Engineer: The target is a DUF4369 domain-containing protein from Chryseobacterium, possibly just one domain of it.

Target sequence: MKKIILIFFLLMLTLGYAQKLPIFALRSEVGSYTQFGLRGLNKNHLYVILGASDPSPGSPSQYLMYIFTEKGDVSAYYKDGPLSSKIVELSQEDKKRLFNIIQSKKFKKFLKYNQADFELKDKNKNYPVLLDTTYSLTVIQNNKQNSYSYLSKKYLKSDHPRINKRMLKKYVTILDMFGEVKTNKSIEFP

Starting minibinder sequence: SVMDASLDEVEALLKKKLAANEGGDPLVSQKARQQLDVTDSYKRYGSSPEQLAVLKAFVEFVLAQ

Analyst: All structures and binding effects here are predictions from scoring modelled interfaces, not measurements.

Engineer: What does L27V do to the starting binder, our baseline?

Analyst: It ranks far lower. The binder's Leu27, in helix 2, rests against target Gly51, Ala52, Ser53, Tyr63, Thr134 and Ser136. With valine, the binder cannot be placed reliably. The shorter side chain probably fails to reach across this patch of strands.

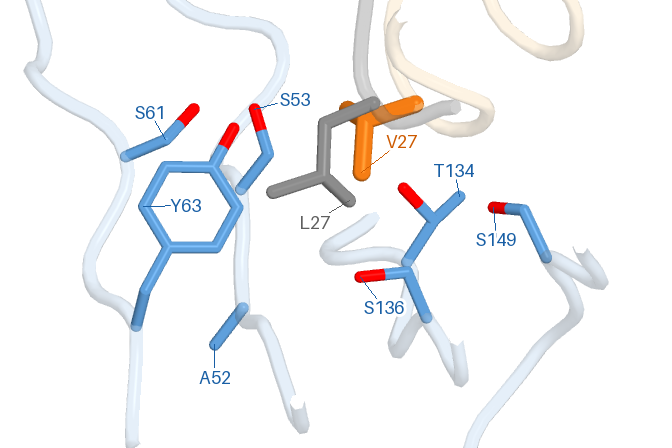
L27V, with the old side chain gray, the new one orange and target residues, including Ala52, Tyr63 and Thr134, blue. Throughout, dashed lines are the polar contacts of just the one model drawn; the text goes by what most predictions agree on, which may be fewer bonds.

Engineer: What about G23L, D25A and F61H together?

Analyst: The predicted effect is strongly negative, with no dependable pose. In the baseline's loop, the backbone of Gly23 hydrogen-bonds to target Gly31 and Gln145, and Asp25 to target Tyr63. Binder Phe61, in helix 3, covers target Pro57 and Gly58. Leucine may strain the loop, and alanine lacks aspartate's hydrogen-bonding group, but the mutations' effects cannot be separated.

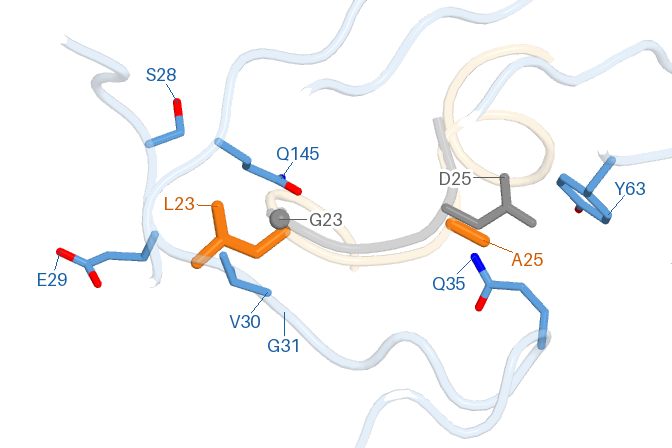
G23L and D25A laid onto the baseline pose, near target Gly31, Tyr63 and Gln145.

Engineer: And L27Y with K31S and F58R?

Analyst: That design is far inferior by the score, and its placement is uncertain. Besides replacing the binder's Leu27, it removes Lys31, which hydrogen-bonds to target Ser53, and Phe58, which lies against target Pro57. A bulky tyrosine, a short serine or a charged arginine could each be responsible.

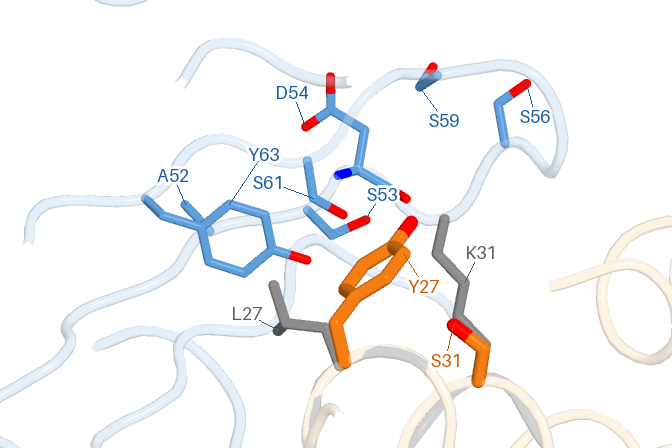
L27Y and K31S overlaid on the baseline pose, beside target Ser53, Asp54 and Tyr63.

Engineer: How does V38F fare?

Analyst: The modelled interaction gets much weaker. Binder Val38, in helix 2, meets Val129 and Leu131 on a target loop. Phenylalanine is also hydrophobic, yet yields no trustworthy pose, which suggests there is too little room for a ring.

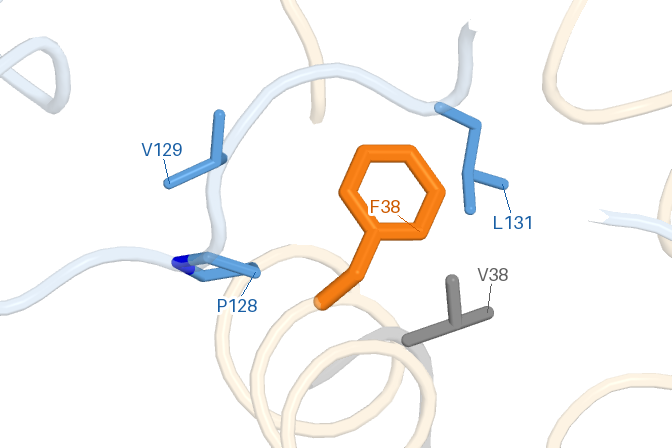
V38F beside target Pro128, Val129 and Leu131.

Engineer: What happens with F61D alone?

Analyst: It ranks about level, so the baseline stays. The binder's Phe61 touches target Pro57 and Gly58, whereas aspartate touches only Pro57. The ring appears dispensable, although the binder also adopts a different pose, which complicates the comparison.

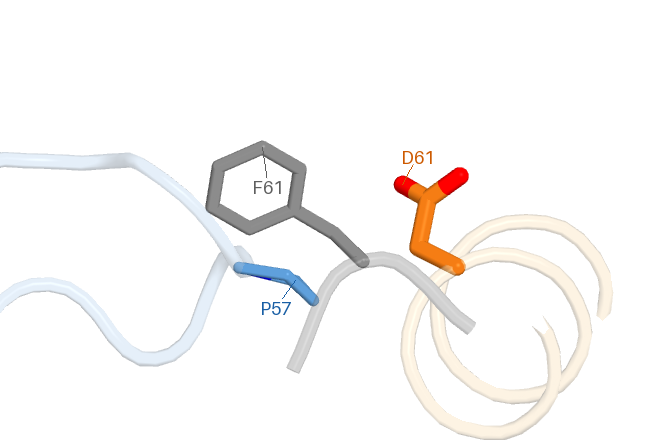
F61D near target Pro57, with the old binder laid onto the new pose.

Engineer: And F58L, on the same helix?

Analyst: Its predicted effect is large and negative. The binder's Phe58 sits against target Pro57, and leucine leaves the complex without a reliable arrangement. Aromatic faces pair well with proline rings, so hydrophobicity alone may be insufficient here.

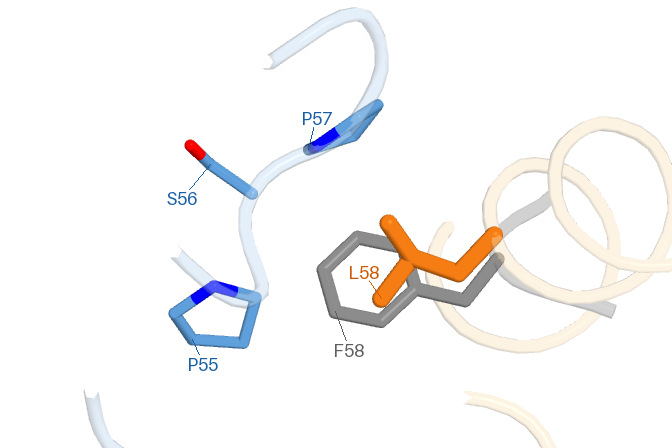
F58L next to target Pro55, Ser56 and Pro57.

Engineer: Suppose we combine L27R, D37R and F61K.

Analyst: The design ranks lower, and no pose is convincing. Binder Asp37, in helix 2, touches target Val129 and forms a salt bridge with target Arg162, so arginine there would pair like charges. The other mutations put positive charges where the binder's Leu27 and Phe61 make nonpolar contacts. Any of these could contribute.

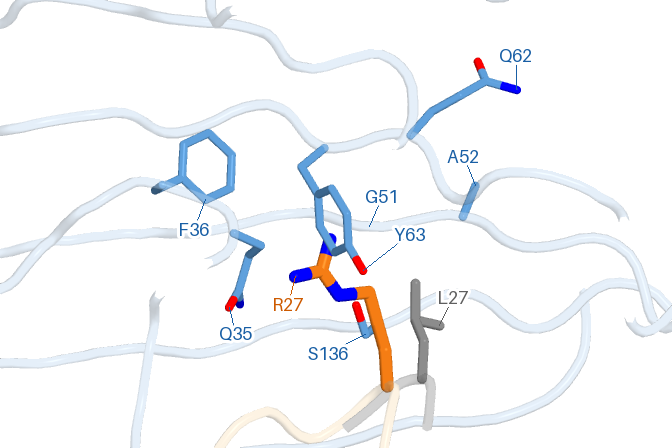
L27R laid onto the baseline pose, among target Gly51, Ala52, Tyr63 and Ser136.

Engineer: What does V54A do?

Analyst: It is superior by the score and becomes the baseline. Position 54, in the binder's helix 3, has no consistent target contact as either residue. Elsewhere, binder Leu27 gains contact with target Tyr135 and binder Arg33 with target Gln115, while binder Gln34 loses its hydrogen bond to target Thr134. The helices may settle differently around alanine, but the contacts offer no direct explanation.

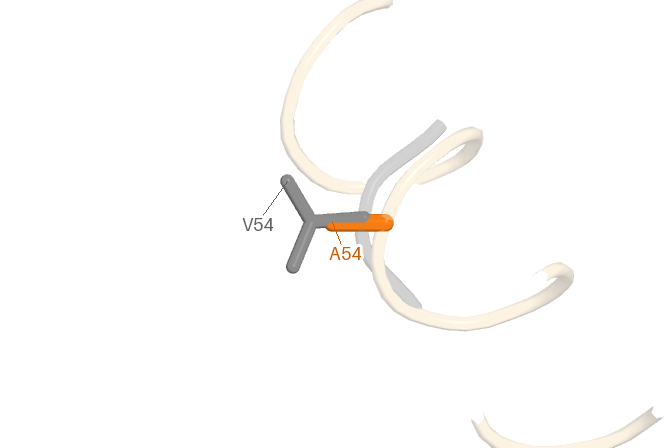
V54A, with no target residue close enough to be drawn.

Engineer: With V54A in place, what about Q30R?

Analyst: The modelled interaction weakens sharply. The binder's Gln30, in helix 2, lies against target Thr134 and Ser149 and hydrogen-bonds to the latter. Arginine gives no credible pose, perhaps because it is too long or its charge is poorly accommodated between these small, neutral residues.

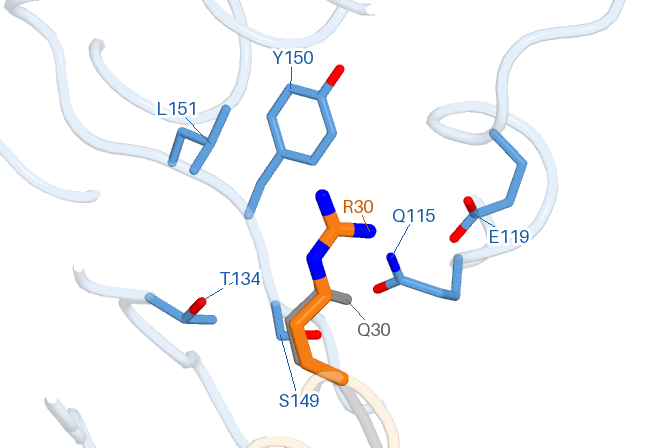
Q30R near target Gln115, Thr134 and Ser149.

Engineer: How does V38F do on this baseline?

Analyst: It again ranks far lower. Binder Val38 still meets target Val129 and Leu131, and phenylalanine again leaves the placement unresolved. The same result in both backgrounds supports the inference that space is tight.

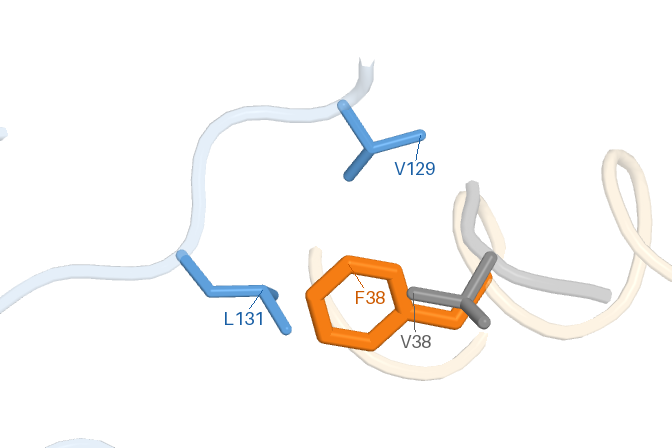
V38F superimposed on the baseline pose, against target Val129 and Leu131.

Engineer: And R33H?

Analyst: By the score, it is greatly inferior. The binder's Arg33 extends from helix 2 to touch target Gln115 and hydrogen-bond to target Ser149. Histidine produces no dependable pose, and being shorter and less flexible, it probably cannot span those partners.

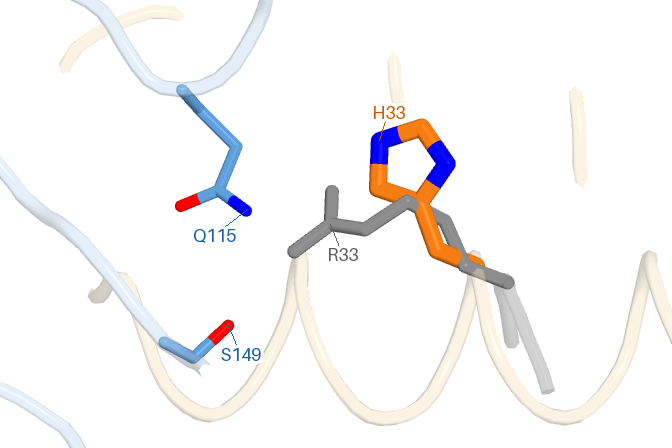
R33H laid onto the baseline pose, with target Gln115 and Ser149.

Engineer: What comes of L27I, S41Y and Y45N, all in helix 2?

Analyst: The predicted effect is positive, and all three carry forward into the baseline. Binder Ser41 only grazes target Val129, whereas Tyr41 lies along target Asn126, Tyr127 and Pro128. Binder Asn45 scarcely reaches target Asn126, giving up the hydrogen bond Tyr45 makes there. The binder's Ile27 keeps most of leucine's contacts but loses target Thr134 and Tyr135, and its Lys31 gains a hydrogen bond to the backbone of target Asp54.

The new tyrosine's broad contact is a plausible source of the gain, though no mutation is isolated. Since isoleucine branches like valine, the trouble with L27V looks more like size than branching.

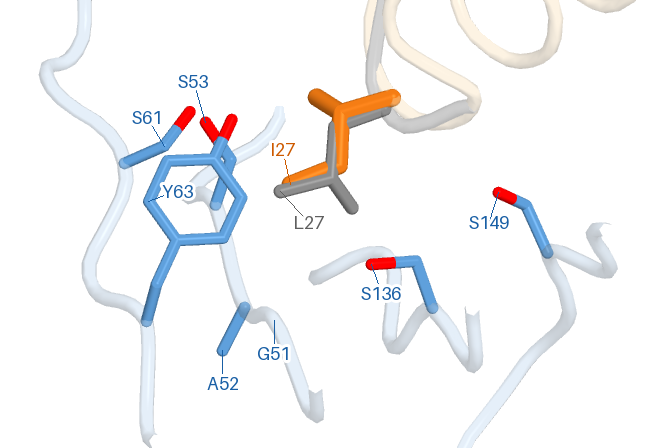
L27I among target Gly51, Ala52, Ser53, Tyr63 and Ser136.

Engineer: What is the effect of D25E?

Analyst: The design ranks much lower. Binder Asp25 nestles against target Gln35 and Tyr63 and hydrogen-bonds to the tyrosine. Glutamate keeps that bond and the Gln35 contact, and adds a bond to target Ser61, but no longer fits closely against Tyr63. The charge is unchanged, so the extra length probably disturbs a fit that matters more than the added bond.

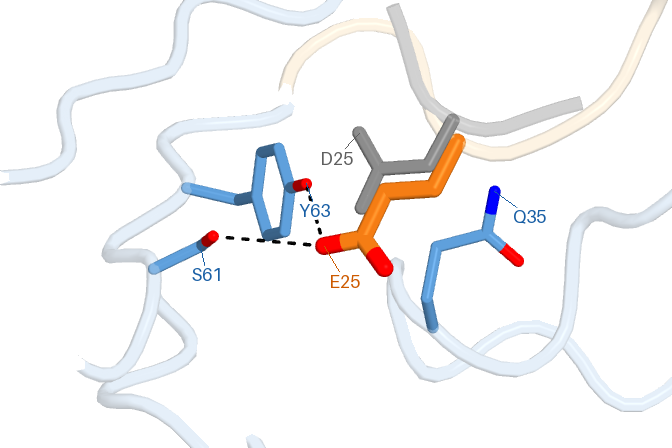
D25E with target Gln35, Ser61 and Tyr63.

Engineer: How about D25Y, R33S and F58W together?

Analyst: The modelled interaction gets far weaker, and the pose is unreliable. In the baseline, Asp25 engages target Gln35 and Tyr63, Arg33 touches target Gln115, and Phe58 spans target Pro55, Ser56 and Pro57. The larger rings might crowd their sites and serine might fall short. This design cannot tell us whether tryptophan alone would be tolerated.

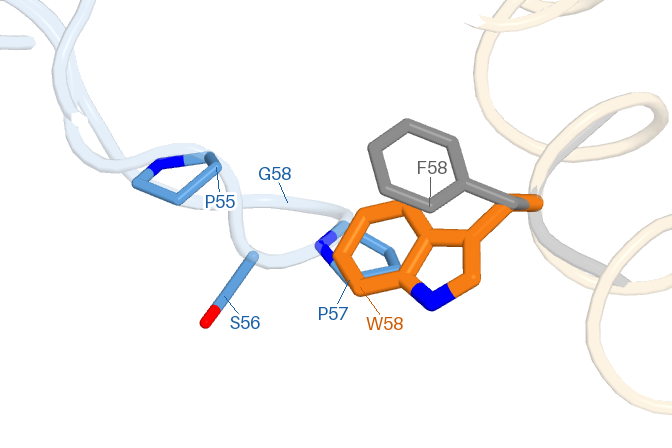
F58W overlaid on the baseline pose, beside target Pro55, Ser56, Pro57 and Gly58.

Engineer: What does F61L change?

Analyst: The predicted effect is roughly neutral, and the baseline stays. Binder Leu61 keeps target Pro57 but loses Gly58. The binder's Lys31 shifts its hydrogen bond from the backbone of target Asp54 to that of Ser56, and its Gln65 gains one to the backbone of target Pro57. Binder Phe58 loses touch with target Ser56. These small exchanges seem to cancel.

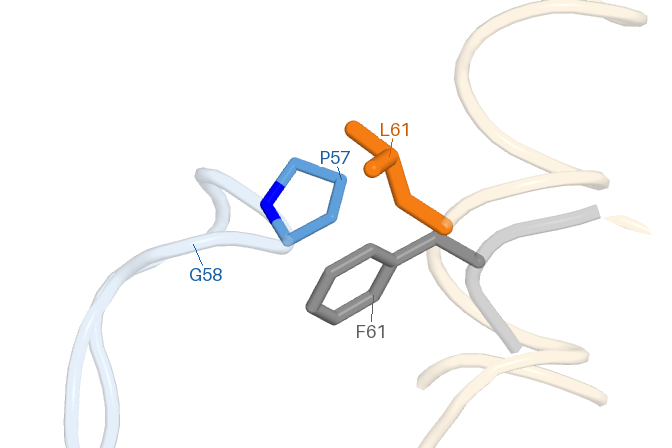
F61L beside target Pro57 and Gly58.

Engineer: And F61D on the present baseline?

Analyst: Here it ranks higher and joins the baseline. Like phenylalanine, the binder's Asp61 touches target Pro57, but it hydrogen-bonds to the backbone of target Gly58 instead of simply resting on that residue. Binder Pro26 loses a backbone hydrogen bond to target Ser149.

A carboxylate suits an exposed backbone NH, which may explain the gain. The earlier F61D design has a different pose, lacks this bond and only ranks level, so the benefit seems to depend on the rest of the binder.

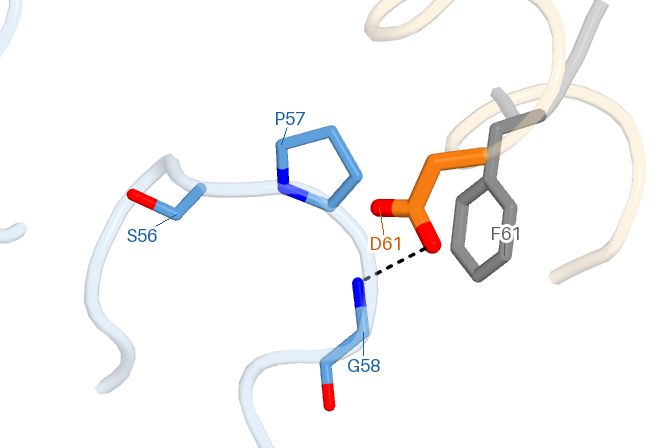
F61D next to target Ser56, Pro57 and Gly58.

Engineer: From there, what does I27M do?

Analyst: It is inferior by the score, so isoleucine stays. Binder Ile27 now touches target Gly51, Ala52, Ser53, Tyr63, Thr134 and Ser136. Methionine keeps these except Gly51, and binder Lys31 loses its bond to the backbone of target Asp54. An unbranched, flexible side chain may fill this patch less snugly.

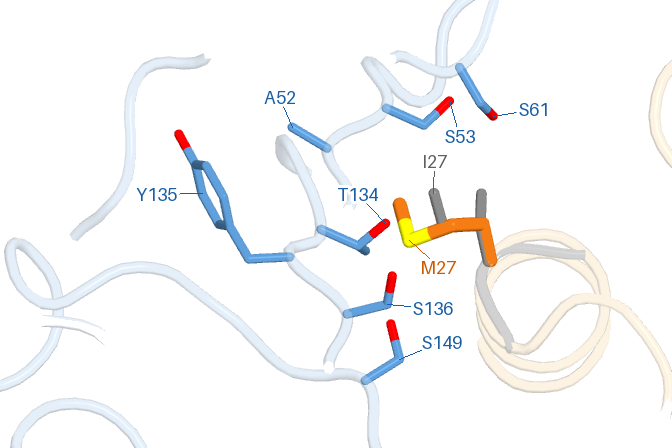
I27M among target Ala52, Ser53, Thr134 and Ser136.

Engineer: What about D25N?

Analyst: The modelled interaction gets weaker, and the mutation is not kept. Binder Asn25 retains aspartate's hydrogen bond to target Tyr63 but loses the close fit against that residue and target Gln35. Binder Pro26 gains contact with target Tyr33 and a backbone bond to target Ser149, apparently without compensating. Asparagine is nearly the same size as aspartate, so charge or hydrogen-bond geometry probably matters too.

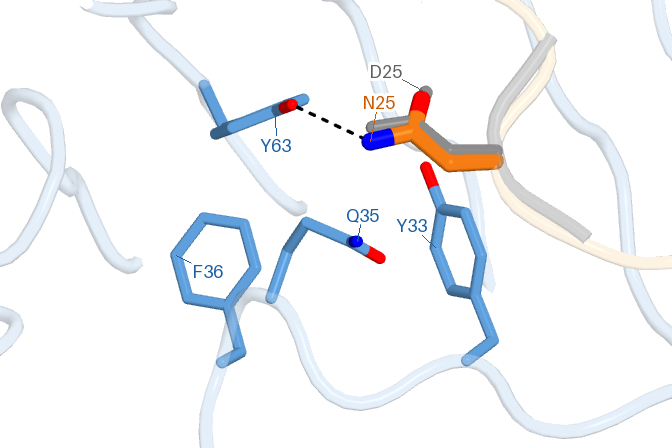
D25N near target Tyr33, Gln35, Phe36 and Tyr63.

Engineer: Which design is best overall?

Analyst: The one carrying L27I, S41Y, Y45N, V54A and F61D. It ranks far higher than the starting binder, and its interface is predicted with confidence.

Final sequence: SVMDASLDEVEALLKKKLAANEGGDPIVSQKARQQLDVTDYYKRNGSSPEQLAALKAFVEDVLAQ

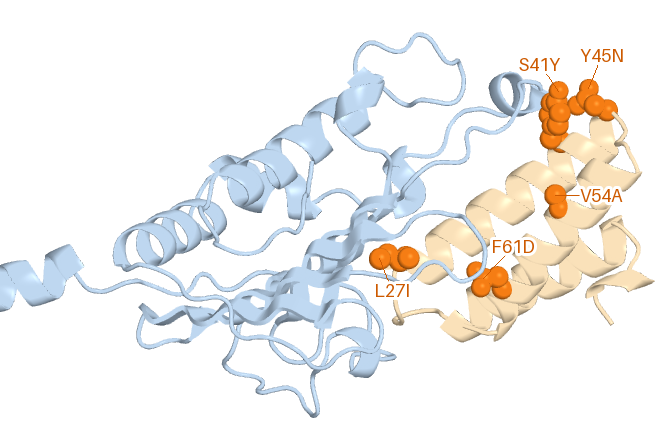
The whole final complex, with the target pale blue, the binder pale orange and side chains that differ from the start as orange spheres.

Engineer: So what does this target want from a binder?

Analyst: The predictions favor a branched hydrophobic residue, leucine or isoleucine, at binder position 27, covering the target strands around Ala52, Tyr63 and Ser136. Valine and methionine rank lower there. In the preceding loop, they favor aspartate at 25 against target Gln35 and Tyr63, over either glutamate or asparagine. Binder Gly23 contributes backbone hydrogen bonds, though it is never changed alone.

Along the binder's helix 2, they favor glutamine over arginine at 30, arginine over histidine at 33, and compact valine over phenylalanine at 38. The best model also pairs binder Lys31 with target Ser53 and Asp54, sets binder Tyr41 against target Asn126 to Pro128, and has salt bridges from binder Asp37 to target Arg162 and binder Arg44 to target Asp122. The individual value of those contacts is untested.

In helix 3, the predictions favor phenylalanine at 58 against the target's proline-rich loop and alanine at 54, away from the interface. Position 61 is more tolerant, with aspartate preferred when it can reach the backbone of target Gly58. The substitutions to avoid are those that alter reach or shape at the closely fitted positions 25, 27, 30, 33, 38 and 58, where even a conservative mutation can be costly to predicted binding.